# Designing a minibinder for a Uma2 family endonuclease

The target is a Uma2 family endonuclease from an Anaerolineae bacterium.

Target sequence: MVSQTNPIQAVRTAEEFDAFLAQFHTGDEIYEFIGGEIVEVPSNPYASEVGGTIFFFFKLFVREHAIAGHVTPADGGYWVSGERYAPDVAYISQERLPEPITKGYCPNPPNLAVEVVSDETSSEELNRLRWKITNYLAAETVAWVVFPVSQRVEVYVPGQPVQLLGIDDTLDGGTILPGFQLPVREIFK

Starting binder: QQQLSDEEMFKELVMEFKRLRRKEEEYYKNGDKKELKKVRKQIKKAQKKIWQLQMQMTLESMQ

Every structure and binding effect described here is a computed prediction, and none should be taken as an experimental finding.

## The target loop around G159

The first candidate combines Q to Y at position 54 with M to I at position 57, and the pair appears detrimental to predicted binding. Both sit in the binder's second helix. Q54 rests against the target's L137; tyrosine keeps that contact, reaches Y156 and Q160, and hydrogen bonds to the backbone of V157 and Q160. Meanwhile, methionine lies along the target's G159, Q160 and P161, but the shorter isoleucine meets only P161. Either mutation could be responsible, so the starting binder remains the template, the best design so far.

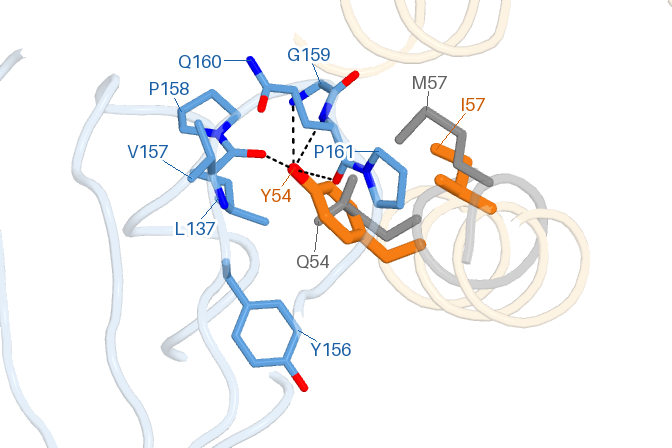
Q to Y at 54 and M to I at 57 beside the target's L137 and Y156 through P161, with old side chains gray, new ones orange and target residues blue. These views use one predicted model apiece and draw its polar contacts as dashes; the description keeps to bonds found in a majority of the models.

Pairing E to K at position 7 with M to I at position 57 gives worse predicted binding than the template. E7, in the binder's first helix, only grazes the target's G159, and lysine makes no lasting contact. This time I57 keeps all three loop contacts, and the binder's Q54 gains a hydrogen bond to the backbone of V157, so the contacts don't explain the decline.

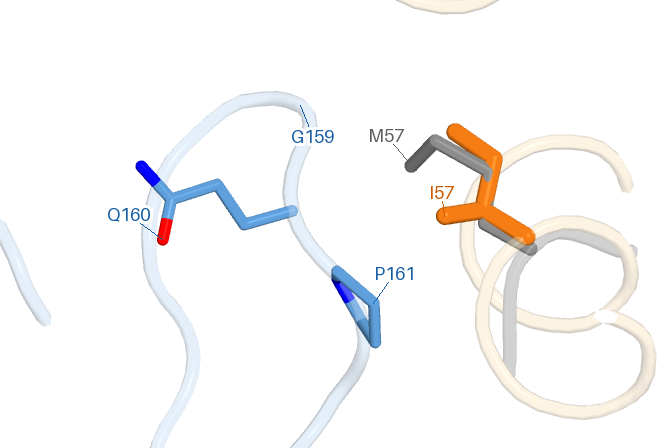
M to I at 57 beside the target's G159, Q160 and P161.

Introduced together, K to F at position 29 and S to T at position 61 are a neutral change for modelled binding. Lysine and phenylalanine alike just brush the target's E15, while threonine sits against P161 as serine does. The binder's Q54 loses touch with L137, at no evident cost. The template stays.

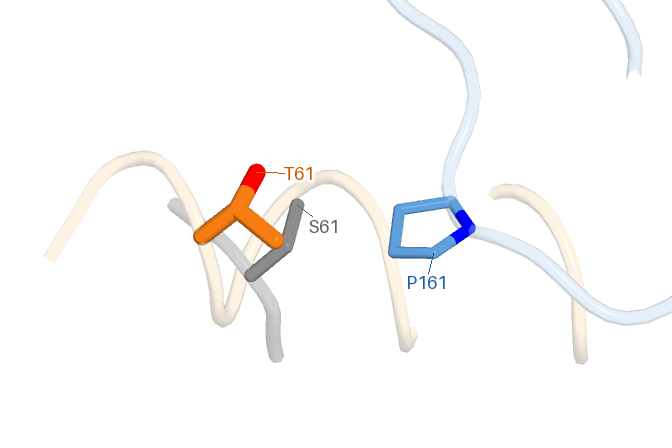
S to T at 61 beside the target's P161.

## Aromatic residues of the binder's first helix

With F to Y at position 10 and F to T at position 17, predicted binding weakens sharply. In the template, F10 nestles against the target's L137, P158 and G159, and F17 covers N135 and A138. The candidate cannot be placed reliably on the target. Adding a hydroxyl to one ring and replacing the other with a small polar group plausibly disrupts nonpolar packing, though the two effects can't be separated.

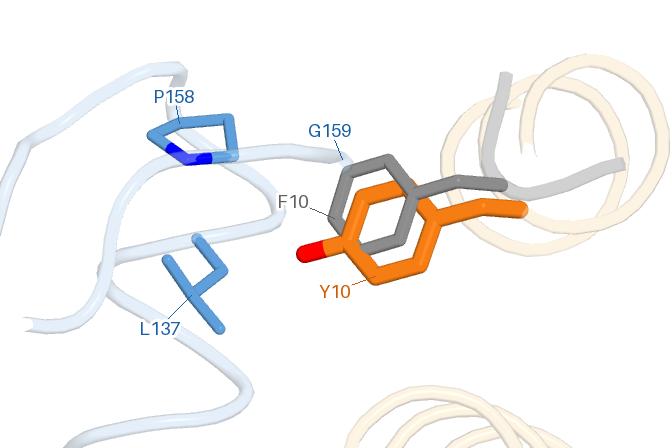
F to Y at 10 beside the target's L137, P158 and G159.

For the binder in complex with the target, F to Y at position 10 plus S to F at position 61 is expected to reduce affinity. Y10 keeps only G159, giving up the target's L137 and P158, and the bulky F61 finds nothing beyond P161. The binder's Q54 and M57 also come away from L137 and G159, respectively. A hydroxyl may suit the patch under position 10 poorly, but F61 could share the blame.

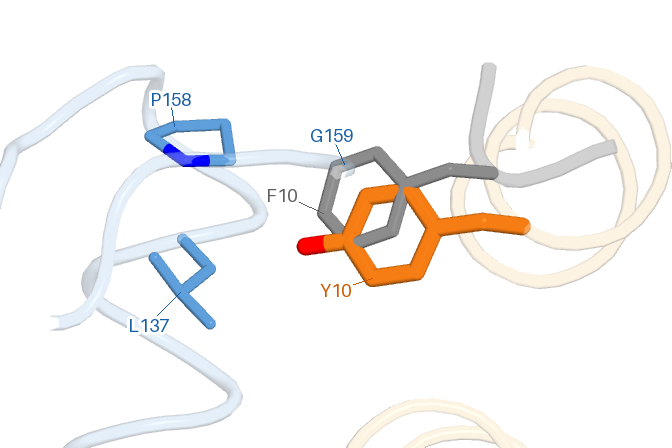
F to Y at 10 with the target's L137, P158 and G159 drawn.

E to S at position 7 together with F to R at position 17 appears highly detrimental to predicted binding. No dependable binding arrangement emerges. Since E7 hardly meets the target, the likelier cause is trading the ring that covers the target's N135 and A138 for a flexible, charged chain. Both candidates that remove F17 fare very badly, though each carries a second mutation.

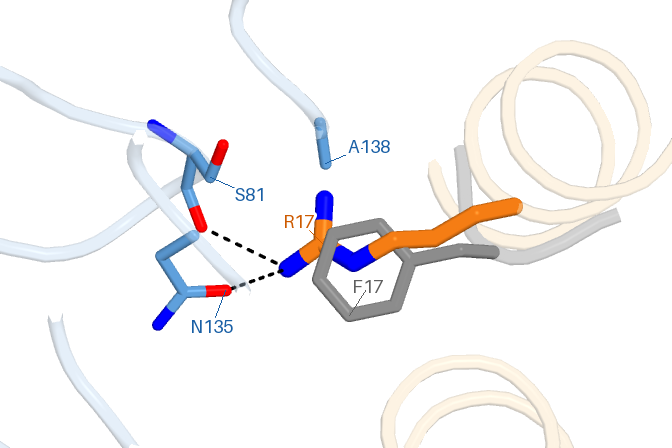
F to R at 17 beside the target's S81, N135 and A138.

Combining Y to H at position 28 with I to T at position 50 is predicted to bind less well than the template. Y28 leans on the target's T13, and I50, in the binder's second helix, rests on T134. Both replacements are smaller, and threonine gives up nonpolar surface. The modelled complex is too uncertain to show which matters, and the template is still the starting binder.

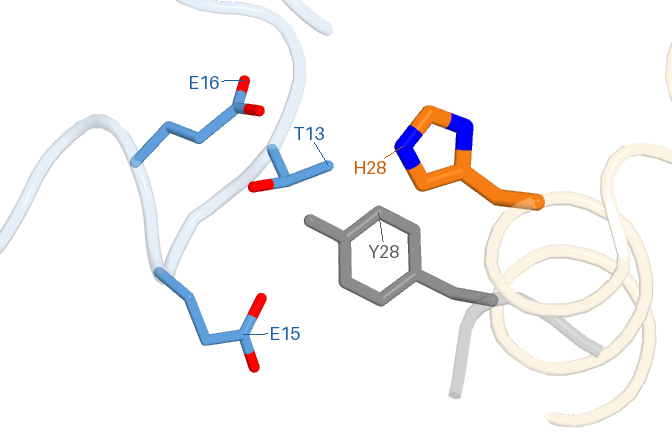
Y to H at 28 beside the target's T13, E15 and E16.

## Along the binder's second helix

Introduced alone, Q to V at position 47 is a large improvement for predicted binding. Glutamine and valine both sit against the target's W131 and T134, so the gain probably lies in how well the side chain fits. A compact hydrocarbon group can settle against the tryptophan ring and the threonine methyl without burying a polar amide. This candidate becomes the template.

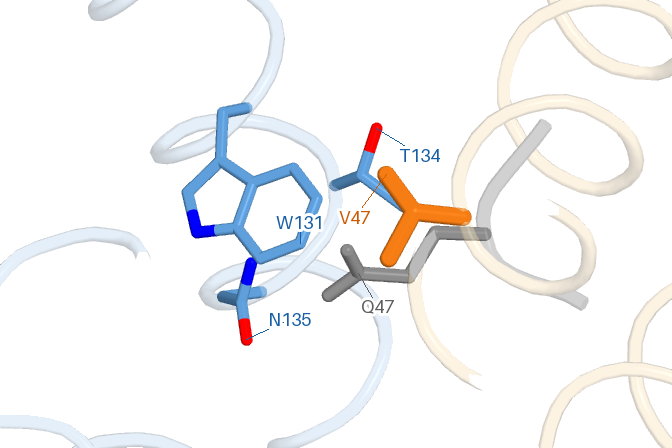
Q to V at 47 beside the target's W131, T134 and N135.

With V to I at position 47 and M to L at position 57, modelled binding weakens greatly. Isoleucine still meets the target's W131 and T134, while leucine keeps G159 and P161 but loses Q160. These small differences hardly account for so large a drop. An extra carbon may crowd position 47, or a branched chain may follow the target loop less well than methionine. V47 and M57 stay.

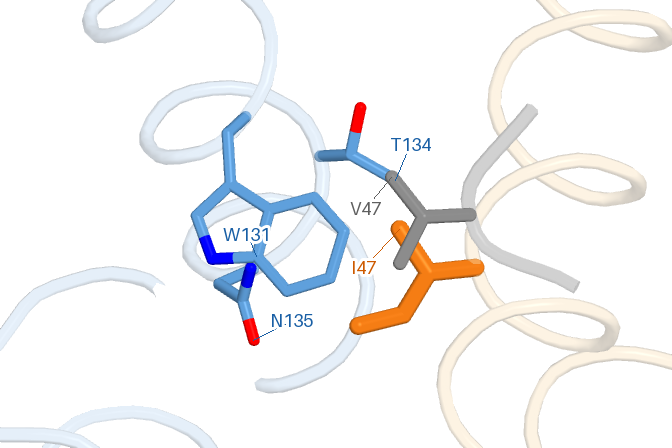
V to I at 47 beside the target's W131, T134 and N135.

For the complex, T to N at position 58 is computed to be an affinity-reducing change. Asparagine preserves both the packing against the target's V162 and the hydrogen bond to its backbone. The losses come elsewhere: the binder's R21 no longer presses against E83 or hydrogen bonds to N135, and Q54 leaves L137. That suggests a small shift in how this binder sits, and the template keeps T58.

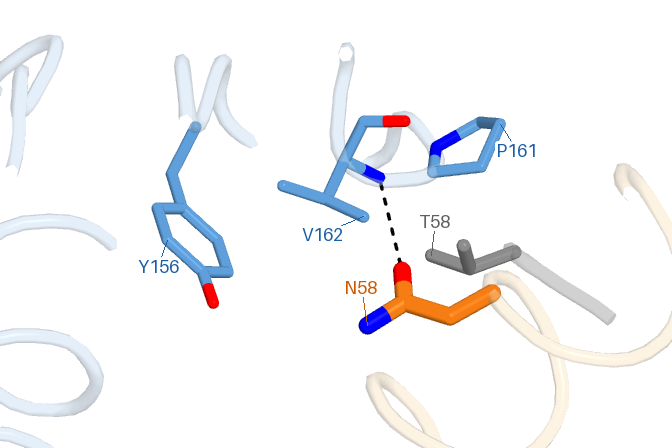
T to N at 58 beside the target's Y156, P161 and V162.

Q to Y at position 54 alongside T to N at position 58 appears strongly detrimental to predicted binding. Tyrosine stays on the target's L137 but swaps glutamine's hydrogen bond to the Q160 backbone for bonds to the backbone of V157 and G159. N58 still touches V162 but no longer hydrogen bonds to it. The drop exceeds that for N58 alone, so tyrosine seems to add a cost, perhaps because its bulk changes how the helix meets the loop.

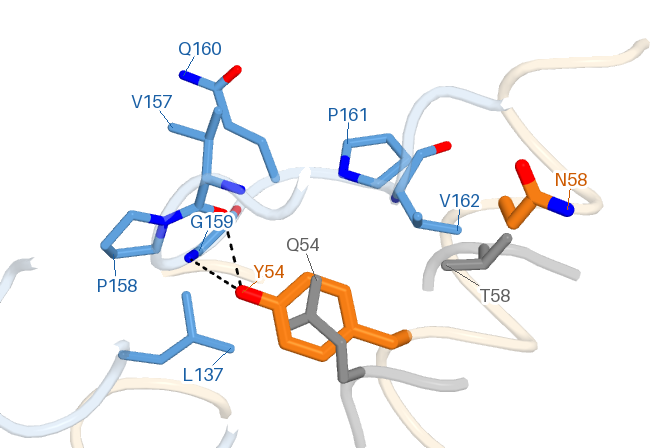
Q to Y at 54 and T to N at 58 beside the target's L137 and V157 through V162.

## Contacts across both binder helices

A candidate with E to K at position 7 and F to W at position 10 is roughly equivalent to the template in predicted binding. K7 has no stable partner, and tryptophan keeps phenylalanine's contacts with the target's L137, P158 and G159. The binder's Q54 trades L137 for V162. The patch apparently has room for a larger ring, so size alone is unlikely to explain the tyrosine results. Neither mutation is kept.

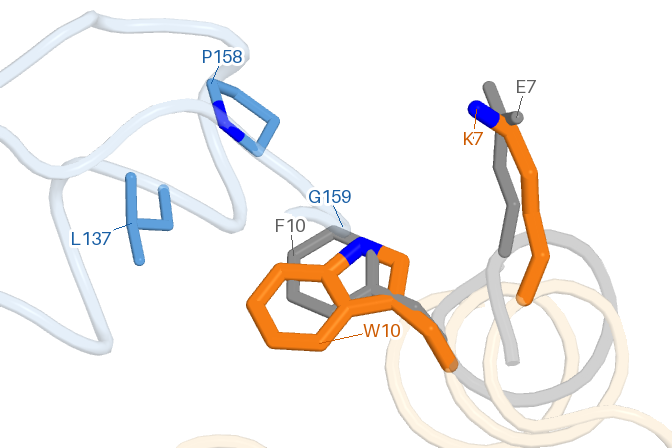
F to W at 10 and E to K at 7, with the target's L137, P158 and G159.

Introduced into this binder, E to Q at position 7 is predicted to be a neutral change. Glutamine skims the target's G159 just as glutamate does, suggesting the charge contributes little here. A new contact between the binder's M62 and the target's L164 brings no clear benefit, and the template keeps E7.

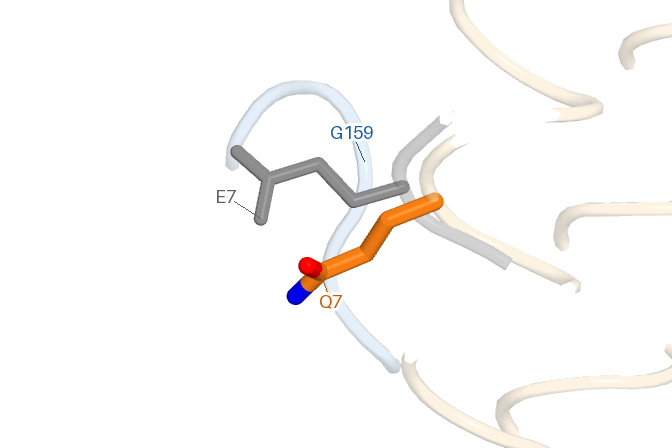
E to Q at 7 beside the target's G159.

With E to Q at position 7 and T to M at position 58, predicted binding weakens. Q7 is neutral alone, which points to M58. Methionine reaches the target's L164 as well as V162, but its side chain cannot donate the hydrogen bond to the V162 backbone. Farther away, the binder's F17 moves from S81 toward W131, T134 and N135, and R21 loses its packing on E83 and its bond to N135. The added nonpolar contact doesn't seem to repay these losses.

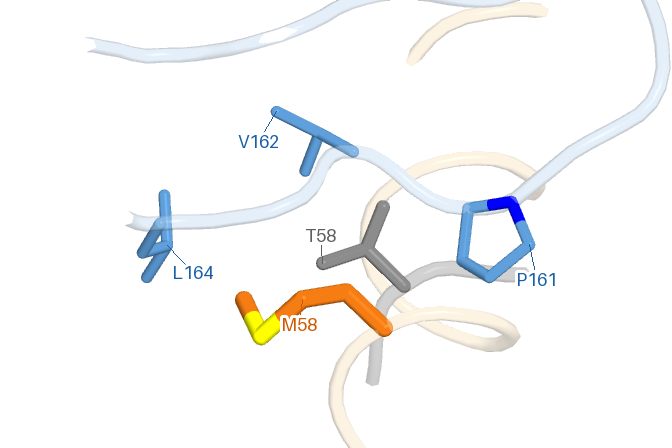
T to M at 58 beside the target's P161, V162 and L164.

For the binder on its target, R to S at position 21 with W to E at position 51 is predicted to reduce affinity severely. In the template, R21 forms a salt bridge with the target's E83 and hydrogen bonds to N135 and the S81 backbone, while W51 spreads across R130, I133 and Y156. Serine lacks arginine's reach and charge, and glutamate lacks tryptophan's broad ring. The candidate has no credible modelled position, and either loss could be enough.

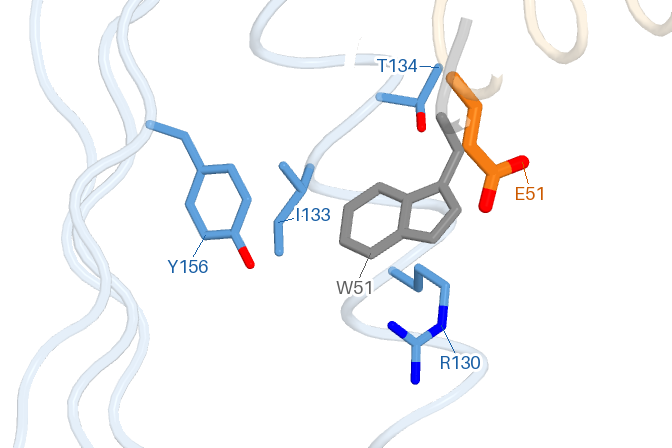
W to E at 51 beside the target's R130, I133, T134 and Y156.

Y to D at position 28 together with T to N at position 58 appears beneficial to predicted binding. Y28 touches the target's T13 and hydrogen bonds to E16. Aspartate instead fits against T13 and A14 and hydrogen bonds to the A14 backbone, despite lying near the like-charged E15. The binder's K33 gains a salt bridge with E16, and its E25 is no longer close to E15. N58 holds V162 as threonine does, while Q54 trades L137 for Y156.

Because N58 alone is unfavorable in the same template, D28 likely drives the gain. Backbone NH groups at the start of a helix, where the target's A14 lies, are natural partners for a short acidic side chain. Both mutations are carried forward.

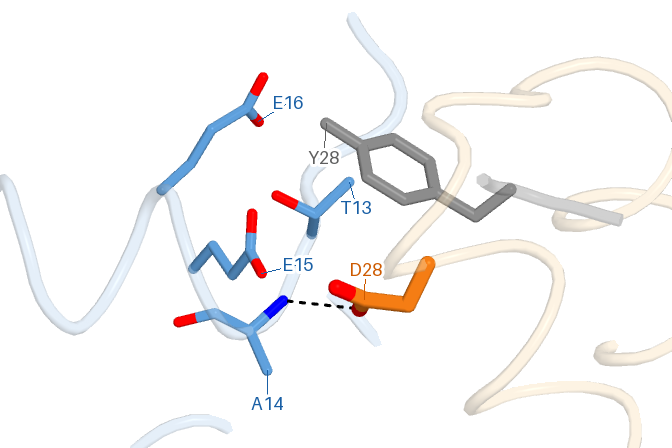
Y to D at 28 beside the target's T13, A14, E15 and E16.

## What this target wants

The best design overall carries D28, V47 and N58, and is predicted to bind far better than the starting binder, in a confidently modelled complex.

Final binder: QQQLSDEEMFKELVMEFKRLRRKEEEYDKNGDKKELKKVRKQIKKAVKKIWQLQMQMNLESMQ

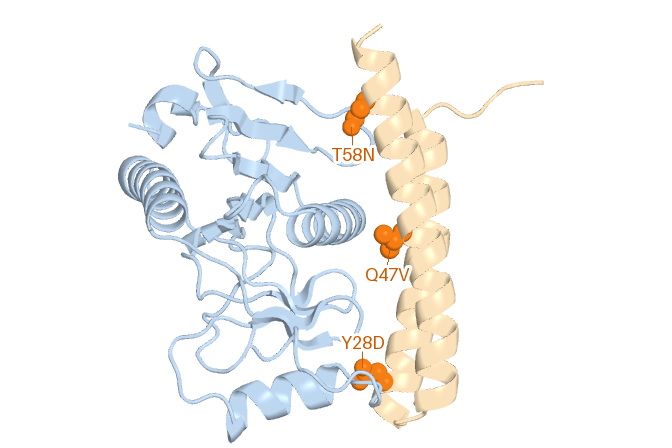
The whole final complex, with the target pale blue, the binder pale orange and the side chains that differ from the start as orange spheres.

The predictions most clearly favor a small nonpolar residue, valine, at binder position 47, against the target's W131 and T134. Around it, they favor keeping I50 on T134, W51 across R130, I133 and Y156, F17 on A138, and R21 paired with E83, although these were only changed alongside other mutations. At position 28 they favor aspartate bonded to the target's A14 backbone, with the binder's K33 meeting E16.

Along the target's G159 loop, the models favor phenylalanine or tryptophan at binder position 10, glutamine at 54 and unbranched methionine at 57. Position 58 seems to need a small hydrogen bond donor for the V162 backbone: threonine serves, and asparagine appears in an improved design only together with D28. Positions 7, 29 and 61 tolerate some substitutions with no predicted gain.

The predictions discourage tyrosine at 10 or 54, polar or charged replacements for F17, methionine at 58, and branched residues at 57, with the caution that all were tried in pairs. Extra contacts alone are a poor guide on this target, where the largest predicted gain comes from a side chain that keeps the same partners and changes its chemistry.